# Mutations in a minibinder designed against a TetR family regulator

The target is a bacterial TetR family transcriptional regulator.

Target sequence: MAPSNRLRADAKRSEEAVIKAARDLFAAEGIDVPNRTIAQAANVGVGTLYRRFPTRADLIAAVFRQEIDACARAAGELAGTQPPFEALADWLRRFAAFIMTKRGFSTALHSGDSAYAGLPVHFEERLYPALDGLLAEVRKVKAIRADVTADDLVKAVARLVAPEDTGLGERMLEILIDGLRAN

Starting binder sequence: MEELIKEVEEEIKKLKKYNSPEAKNLIKEAEGLIKAYRAIKRILTKKDKEEFEEDMKEMVEELRELIKEEEKQ

Here is the predicted structure of the unmutated complex.
């Protein structure tokens, strides 16, 4: 069977298609999904996948980098469509979902592979400005308690969403969000 | 892996006799896979190399199957 679809996307569209296919398949089937299956879903040749993402770790890192960027972009989208506190609250829920996804891949991410080395810095450089922007808007309308920083929220959410007790994490997240409101 | 690459190259040579779109496309993909391996082989882990070997074996089988189909025509 030809690598599905007989068509070749240009280089940028091919890379985006591979990352999207990998993200979806990793969520549905886990990180051991064969490269040929990912290439087929992305409508690219498997050789193209190998040239762009030589190792499994390279592909996983690219998926998470894209997820970090998506989470950061969501801040502007939410701020444009909702009151400031609700935008912050919804963003924190999306950030928690991202953390849950990341923890589902914890074994691979803790392997120490150098492909993952840039993810913590990328996380910091993309997510903190996004959250700072949301916090600035909430503070302008005095809808949030005065003593909360972006760093507090990132660390609190990351600690609340533990893989061993997802129901508790979700419940505690909502309690945290409720507690952020100004009187 | 060099033995698998040699097998792929031999099957490409056989398939080049045919001018069908299917033959031309599969040859292009087979050559692309060989080029990819040569470009990245030094950085592959053992597990990544094993997966690449499986993809190369699949390519040999695809080439042989298409050759049989072309011969029957």
């Amino acid at each position: 069977m030809a690598p599905s679809n007989r068509l070749r996307a240009d280089a940028k569209r091919s890379e985006e298609a591979v990352i999207k296919a990998a993200r979806d398949l990793f969520a549905a089937e886990g990180i051991d999904v064969p490269n040929r299956t990912i290439a087929q879903a992305a409508n690219v040749g498997v050789g193209t996948l190998y040239r762009r993402f030589p190792t499994r770790a390279d592909l996983i890192a690219a998926v998470f980098r894209q997820e970090i960027d998506a989470c950061a972009r969501a801040a502007g989208e939410l701020a444009g469509t909702q009151p400031p506190f609700e935008a912050l609250a919804d963003w924190l829920r999306r950030f928690a979902a991202f953390i849950m996804t990341k923890r589902g891949f914890s074994t691979a991410l803790h392997s120490g592979d150098s492909a993952y080395a840039g993810l913590p810095v990328h996380f910091e450089e993309r997510l903190y400005p996004a959250l700072d922007g949301l916090l600035a808007e909430v503070r302008k309308v005095k809808a949030i308690r005065a003593d909360v920083t972006a760093d507090d929220l990132v660390k609190a959410v990351a600690r609340l969403v533990a893989p061993e007790d997802t129901g508790l994490g979700e419940r505690m997240l909502e309690i945290l969000i409720d507690g952020l409101r100004a009187n | 892996m060099e033995e698998l690459i040699k097998e792929v190259e031999e099957e490409i040579k056989k398939l080049k006799k045919y001018n069908s779109p299917e033959a031309k496309n599969l040859i292009k993909e087979a050559e692309g896979l060989i080029k990819a391996y040569r470009a990245i082989k030094r950085i592959l882990t053992k597990k990544d190399k094993e997966e690449f070997e499986e993809d190369m074996k699949e390519m040999v089988e695809e080439l042989r199957e298409l050759i049989k189909e072309e011969e029957k025509q």

Structures and effects on binding are all computed, not measured, and each verdict reflects how a prediction rates the interface.

1. The first variant carries L33F, in the binder's second helix, where the leucine rests against target Y50. Predicted affinity decreases, and the starting design remains the running best. The variant cannot be placed reliably on the target, so its contacts are unknown, but a rigid ring may fit this space less well than leucine.

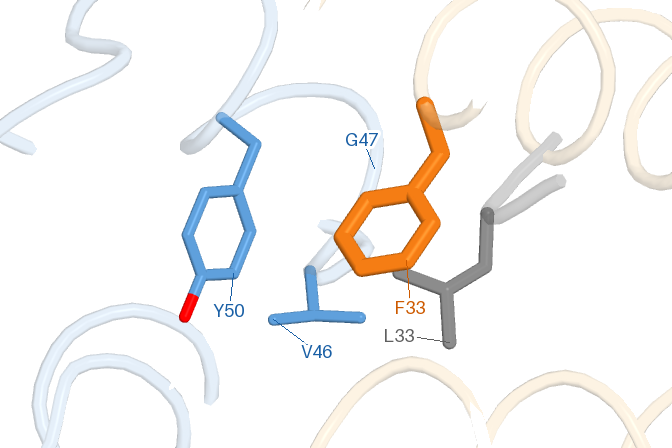
L33F beside target V46, G47 and Y50, with the old side chain in gray, the new one in orange and target residues in blue. In every panel, a dashed line is a polar contact in that particular model; the text goes by what most predictions agree on, which may be fewer bonds.

2. F52V changes a phenylalanine in the binder's third helix that also lies against target Y50. This variant is a poorer predicted binder, and the mutation is dropped. Its position on the target is uncertain; valine is probably too short to replace the contact between aromatic rings.

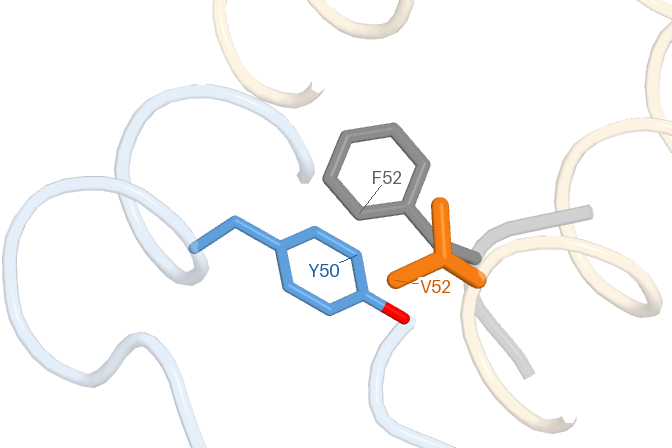
F52V with target Y50.

3. A36G+I40V alters two binder residues in helix 2: A36 grazes target G47, Y50 and R51, while I40 sits against Y50 and P54. The pair is predicted to destabilize the complex greatly. No dependable binding arrangement emerges. Both mutations remove nonpolar surface and glycine may loosen the helix, but their effects cannot be separated.

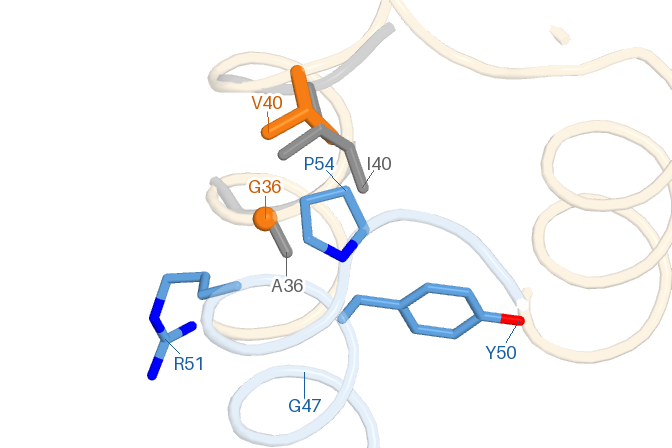
A36G+I40V overlaid on the earlier design's pose, with target G47, Y50, R51 and P54.

4. D48P+F52T replaces binder D48, which touches target T55 and hydrogen bonds to the backbone of R56, along with the ring that meets target Y50. The variant is expected to be a much weaker binder. Its contacts are unresolved. Proline cannot make aspartate's hydrogen bond and threonine offers little packing surface, so either could be responsible.

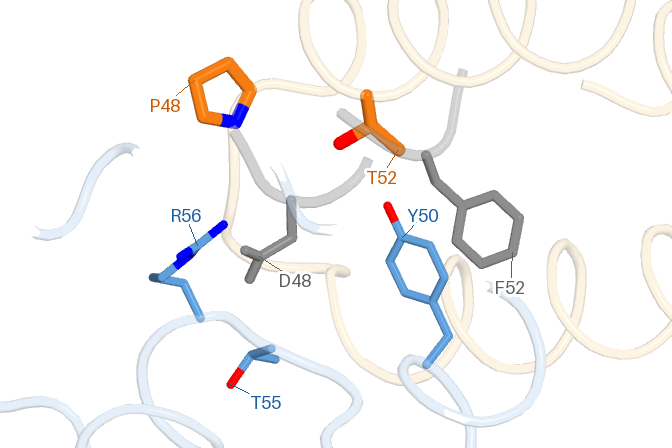
D48P+F52T superimposed on the earlier pose, near target Y50, T55 and R56.

5. L33Y returns to the binder leucine that leans on target Y50. Predicted affinity decreases sharply. The prediction does not settle on a binding mode, though taken with L33F the result suggests that aromatic side chains are a poor fit here.

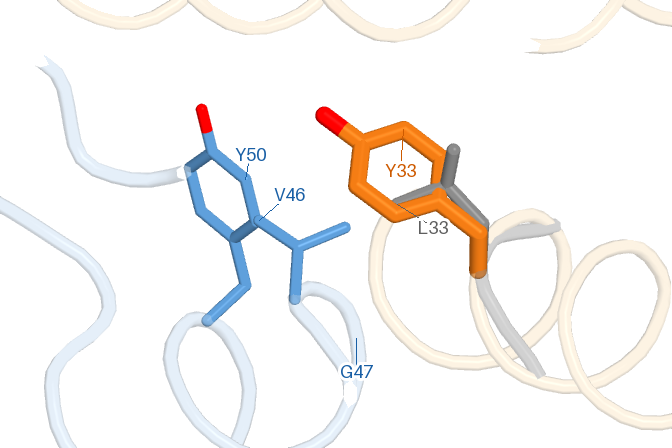
L33Y laid onto the earlier pose, beside target V46, G47 and Y50.

6. A36R+E54D changes two binder residues with only glancing contacts, A36 with target G47, Y50 and R51, and E54, in helix 3, with target R36. Together the mutations are expected to reduce affinity substantially. With no trustworthy placement, one can only infer that arginine crowds the site or repels target R51, and E54D may contribute too.

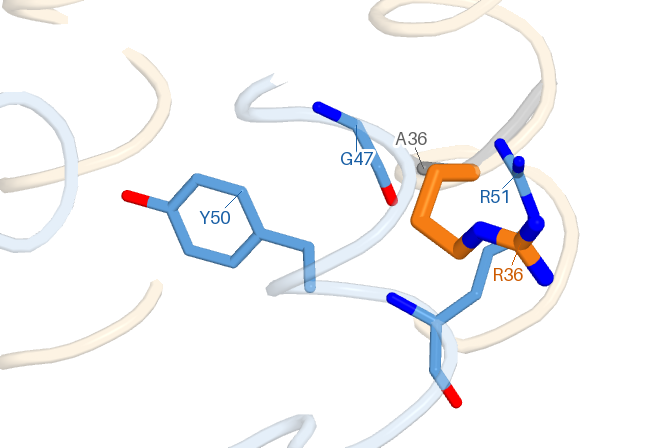
A36R in the earlier design's pose, with target G47, Y50 and R51.

7. E29K reverses the charge of a binder glutamate in helix 2 that has no consistent contact with the target. The result is a far poorer predicted binder. No reliable complex is modelled, and the starting contacts do not explain the loss. A positive charge may be unwelcome near this arginine-rich part of the target.

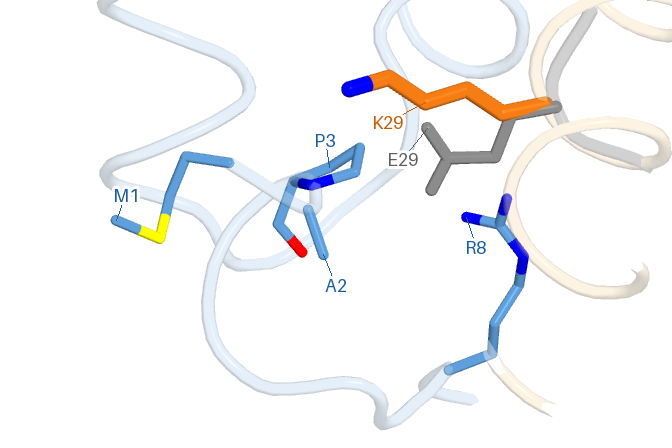
E29K overlaid on the earlier pose, with target M1, A2, P3 and R8.

8. I40V+D48E shortens the binder side chain lying against target Y50 and P54, and lengthens the one that meets target T55 and the R56 backbone. The combination is predicted to destabilize the complex. Where it would sit is unclear. Both mutations preserve chemical character, so the cost probably comes from altered size at one or both sites.

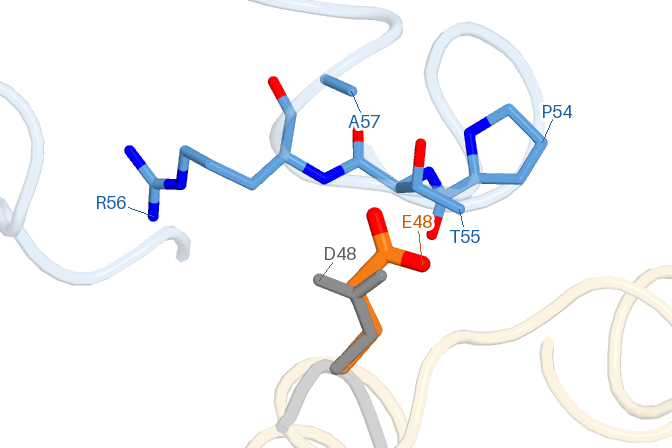
D48E superimposed on the earlier pose, near target P54, T55, R56 and A57.

9. E29R puts arginine in place of binder E29, which lacks a steady partner in the running best. Predicted affinity falls steeply. The variant has no well-defined placement, but its agreement with E29K suggests that losing the carboxylate, gaining a positive charge, or both are costly.

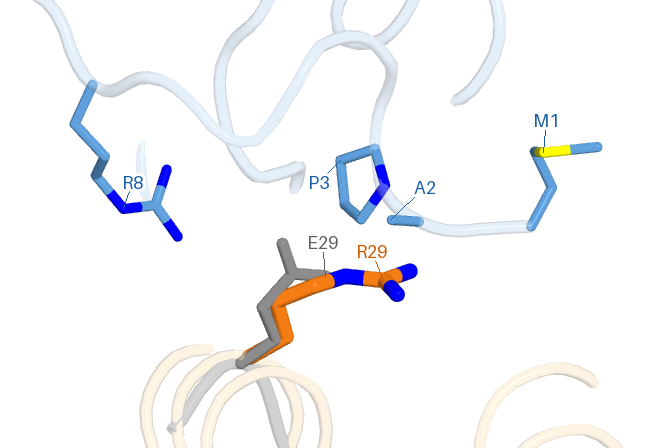
E29R laid onto the earlier pose, with target M1, A2, P3 and R8.

10. L33W+A36S changes both the binder leucine on target Y50 and the alanine that brushes target G47, Y50 and R51. This variant is expected to be a far weaker binder. Its contacts cannot be assigned. Tryptophan fits the pattern of aromatics faring poorly at position 33, although serine may share the blame.

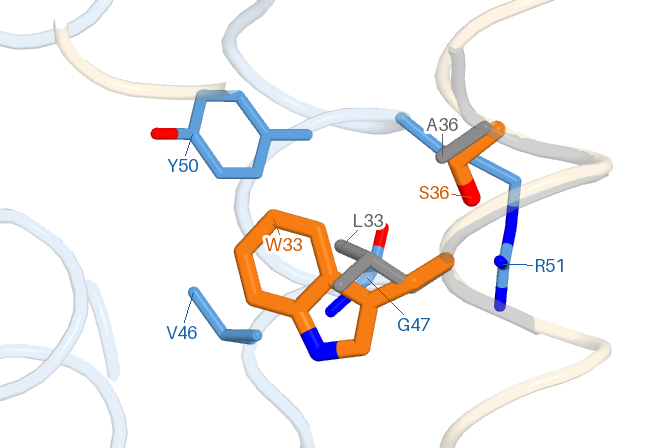
L33W+A36S in the earlier design's pose, beside target V46, G47, Y50 and R51.

11. I34V trims a binder residue in helix 2 that makes no lasting contact with the target. Predicted affinity increases, and this variant becomes the running best. V34 makes no steady contact either, but binder E29 now touches target G45 and hydrogen bonds to the G47 backbone, while binder A36 settles against target Y50. The effect is probably indirect, perhaps a small change in how the helix sits.

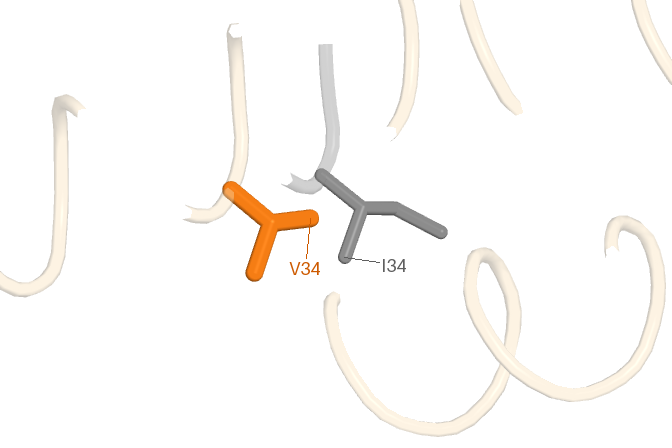
I34V, with no target residue close enough to be drawn.

12. A36S, made with I34V in place, adds a hydroxyl to the binder alanine now resting on target Y50. It is predicted to destabilize the complex severely. No clear binding mode remains. The close fit against the ring probably suits a methyl group, leaving a hydroxyl short of room or of a partner.

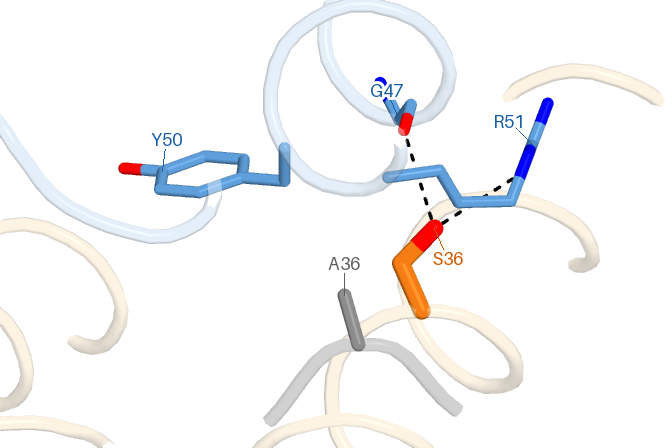
A36S near target G47, Y50 and R51.

13. E29Q neutralizes binder E29, which in the running best touches target G45 and hydrogen bonds to the backbones of G47 and T48 and to the T48 side chain. The mutation is expected to reduce affinity greatly. The new contacts are uncertain. These target residues lie at the start of a helix, where exposed backbone NH groups favor a carboxylate, which could explain why glutamine, lysine and arginine all fare badly.

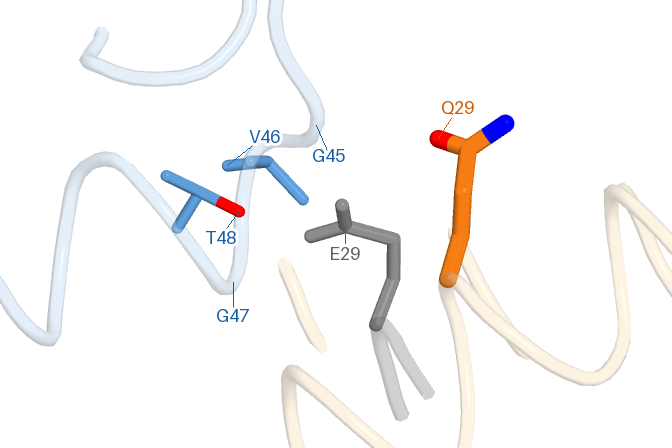
E29Q with target G45, V46, G47 and T48.

14. D48E, this time alone, extends the binder aspartate that contacts target T55 and the R56 backbone. The variant is a much poorer predicted binder. It cannot be positioned with confidence. Since the charge is unchanged, the backbone hydrogen bond probably depends on aspartate's shorter reach.

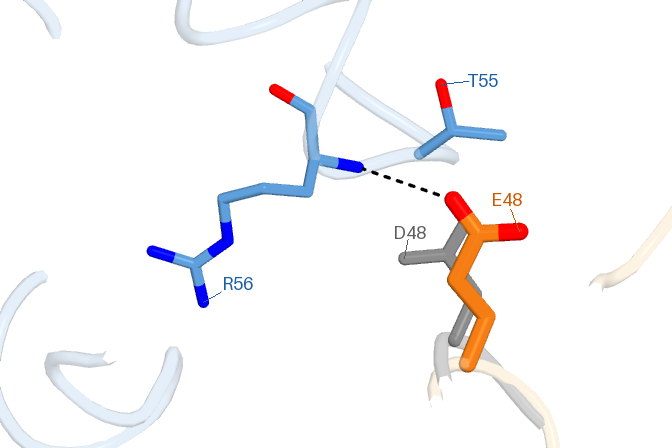
D48E beside target T55 and R56.

15. K47R swaps the binder lysine in helix 3 that forms a salt bridge with target D32. There is a large decrease in predicted affinity. Arginine keeps the bridge, presses against D32 and hydrogen bonds to its backbone, but it also comes close to the positive charge of target R56. Meanwhile binder E29 loses its contacts with target G45 and G47. Repulsion and these distant losses seem to outweigh the local gains.

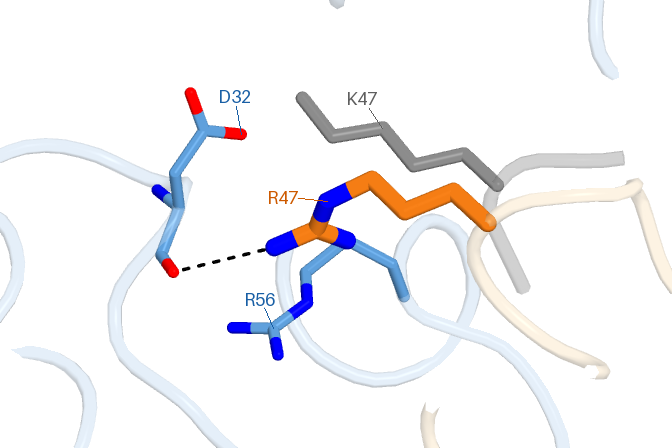
K47R with target D32 and R56.

16. E51T replaces a binder glutamate in helix 3 that lies against target N35, hydrogen bonds to its backbone and forms a salt bridge with target R56. A much weaker binder is expected. Threonine only skims target Y50, and binder E29 loses its hydrogen bonds to target G47 and T48. Binder L33 and I43 gain contacts with target V46 and P54, respectively, but these apparently cannot replace the polar interactions.

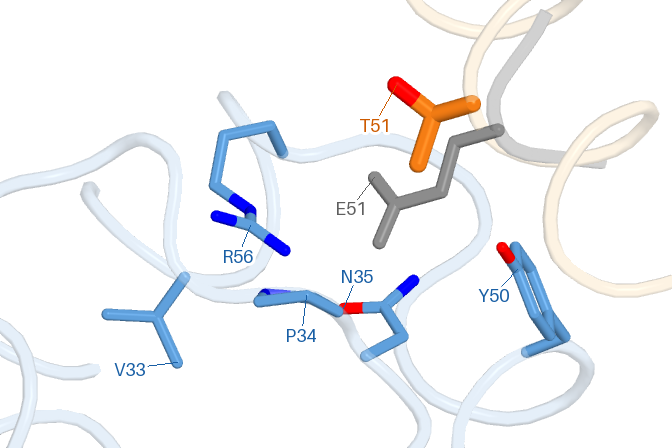
E51T among target V33, P34, N35, Y50 and R56.

17. K35Y+E58Y places tyrosines at binder K35, in helix 2 with no regular target contact, and binder E58, in helix 3 against target R36. The pair is expected to enhance affinity and joins I34V in the running best. Binder Y35 now lies against target R51, and Y58 keeps the contact with target R36. Aromatic rings pair well with arginine's flat, charged group, a plausible reason, though neither mutation can be credited alone.

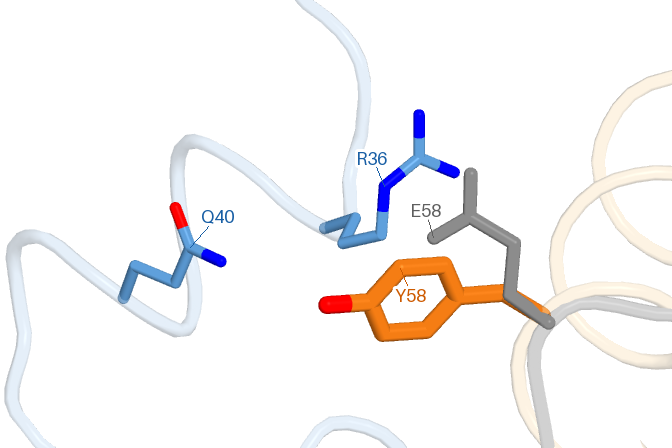
E58Y with target R36 and Q40.

18. F52Y adds a hydroxyl to the binder ring that meets target Y50. The mutation is predicted to stabilize the complex and is kept. Y52 preserves the packing and adds a hydrogen bond to the backbone of target P54. It likely helps by gaining a polar contact while retaining the ring that valine and threonine lack.

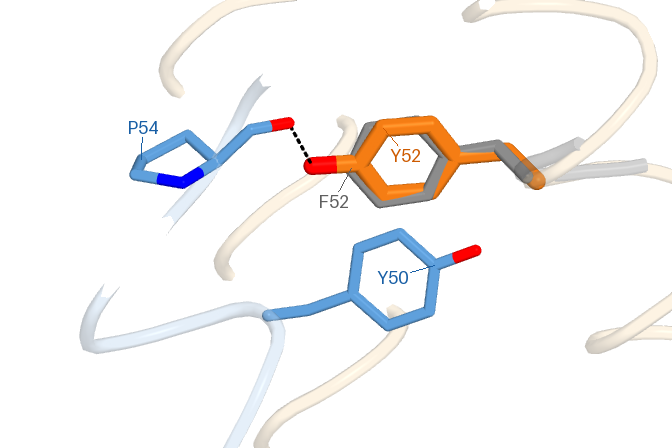
F52Y beside target Y50 and P54.

The best design overall carries I34V+K35Y+F52Y+E58Y. It is a far better predicted binder than the starting design, and its interface is modelled with confidence.

Final binder sequence: MEELIKEVEEEIKKLKKYNSPEAKNLIKEAEGLVYAYRAIKRILTKKDKEEYEEDMKYMVEELRELIKEEEKQ

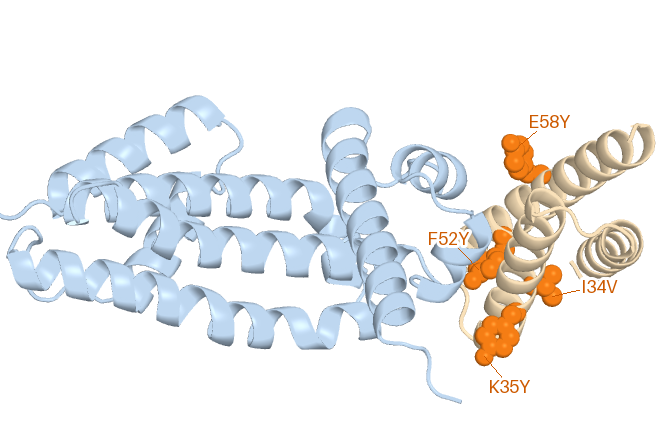
The whole final complex, with the target in pale blue, the binder in pale orange and side chains that differ from the start as orange spheres.

The predictions favor a binder that fits closely around target Y50, with leucine at binder position 33, alanine at 36 and an aromatic ring at 52, preferably tyrosine. Binder I40 covers target P54, and binder D55 hydrogen bonds to target Y50 and pairs with target R36, though neither is tested by a single mutation. Tyrosines at binder 35 and 58, against target R51 and R36, are favored as a pair, and valine at 34 appears to help indirectly.

Around this core, the predictions favor charged side chains of particular lengths: binder E29 at the start of the target helix bearing G47 and T48, K47 at target D32, D48 at the target R56 backbone, and E51 at target N35 and R56. They argue against aromatics at binder 33, larger or polar residues at 36, small residues at 52, and removing the carboxylate at 29 or 51. Even conservative mutations such as E29Q, K47R and D48E carry a large cost in predicted affinity.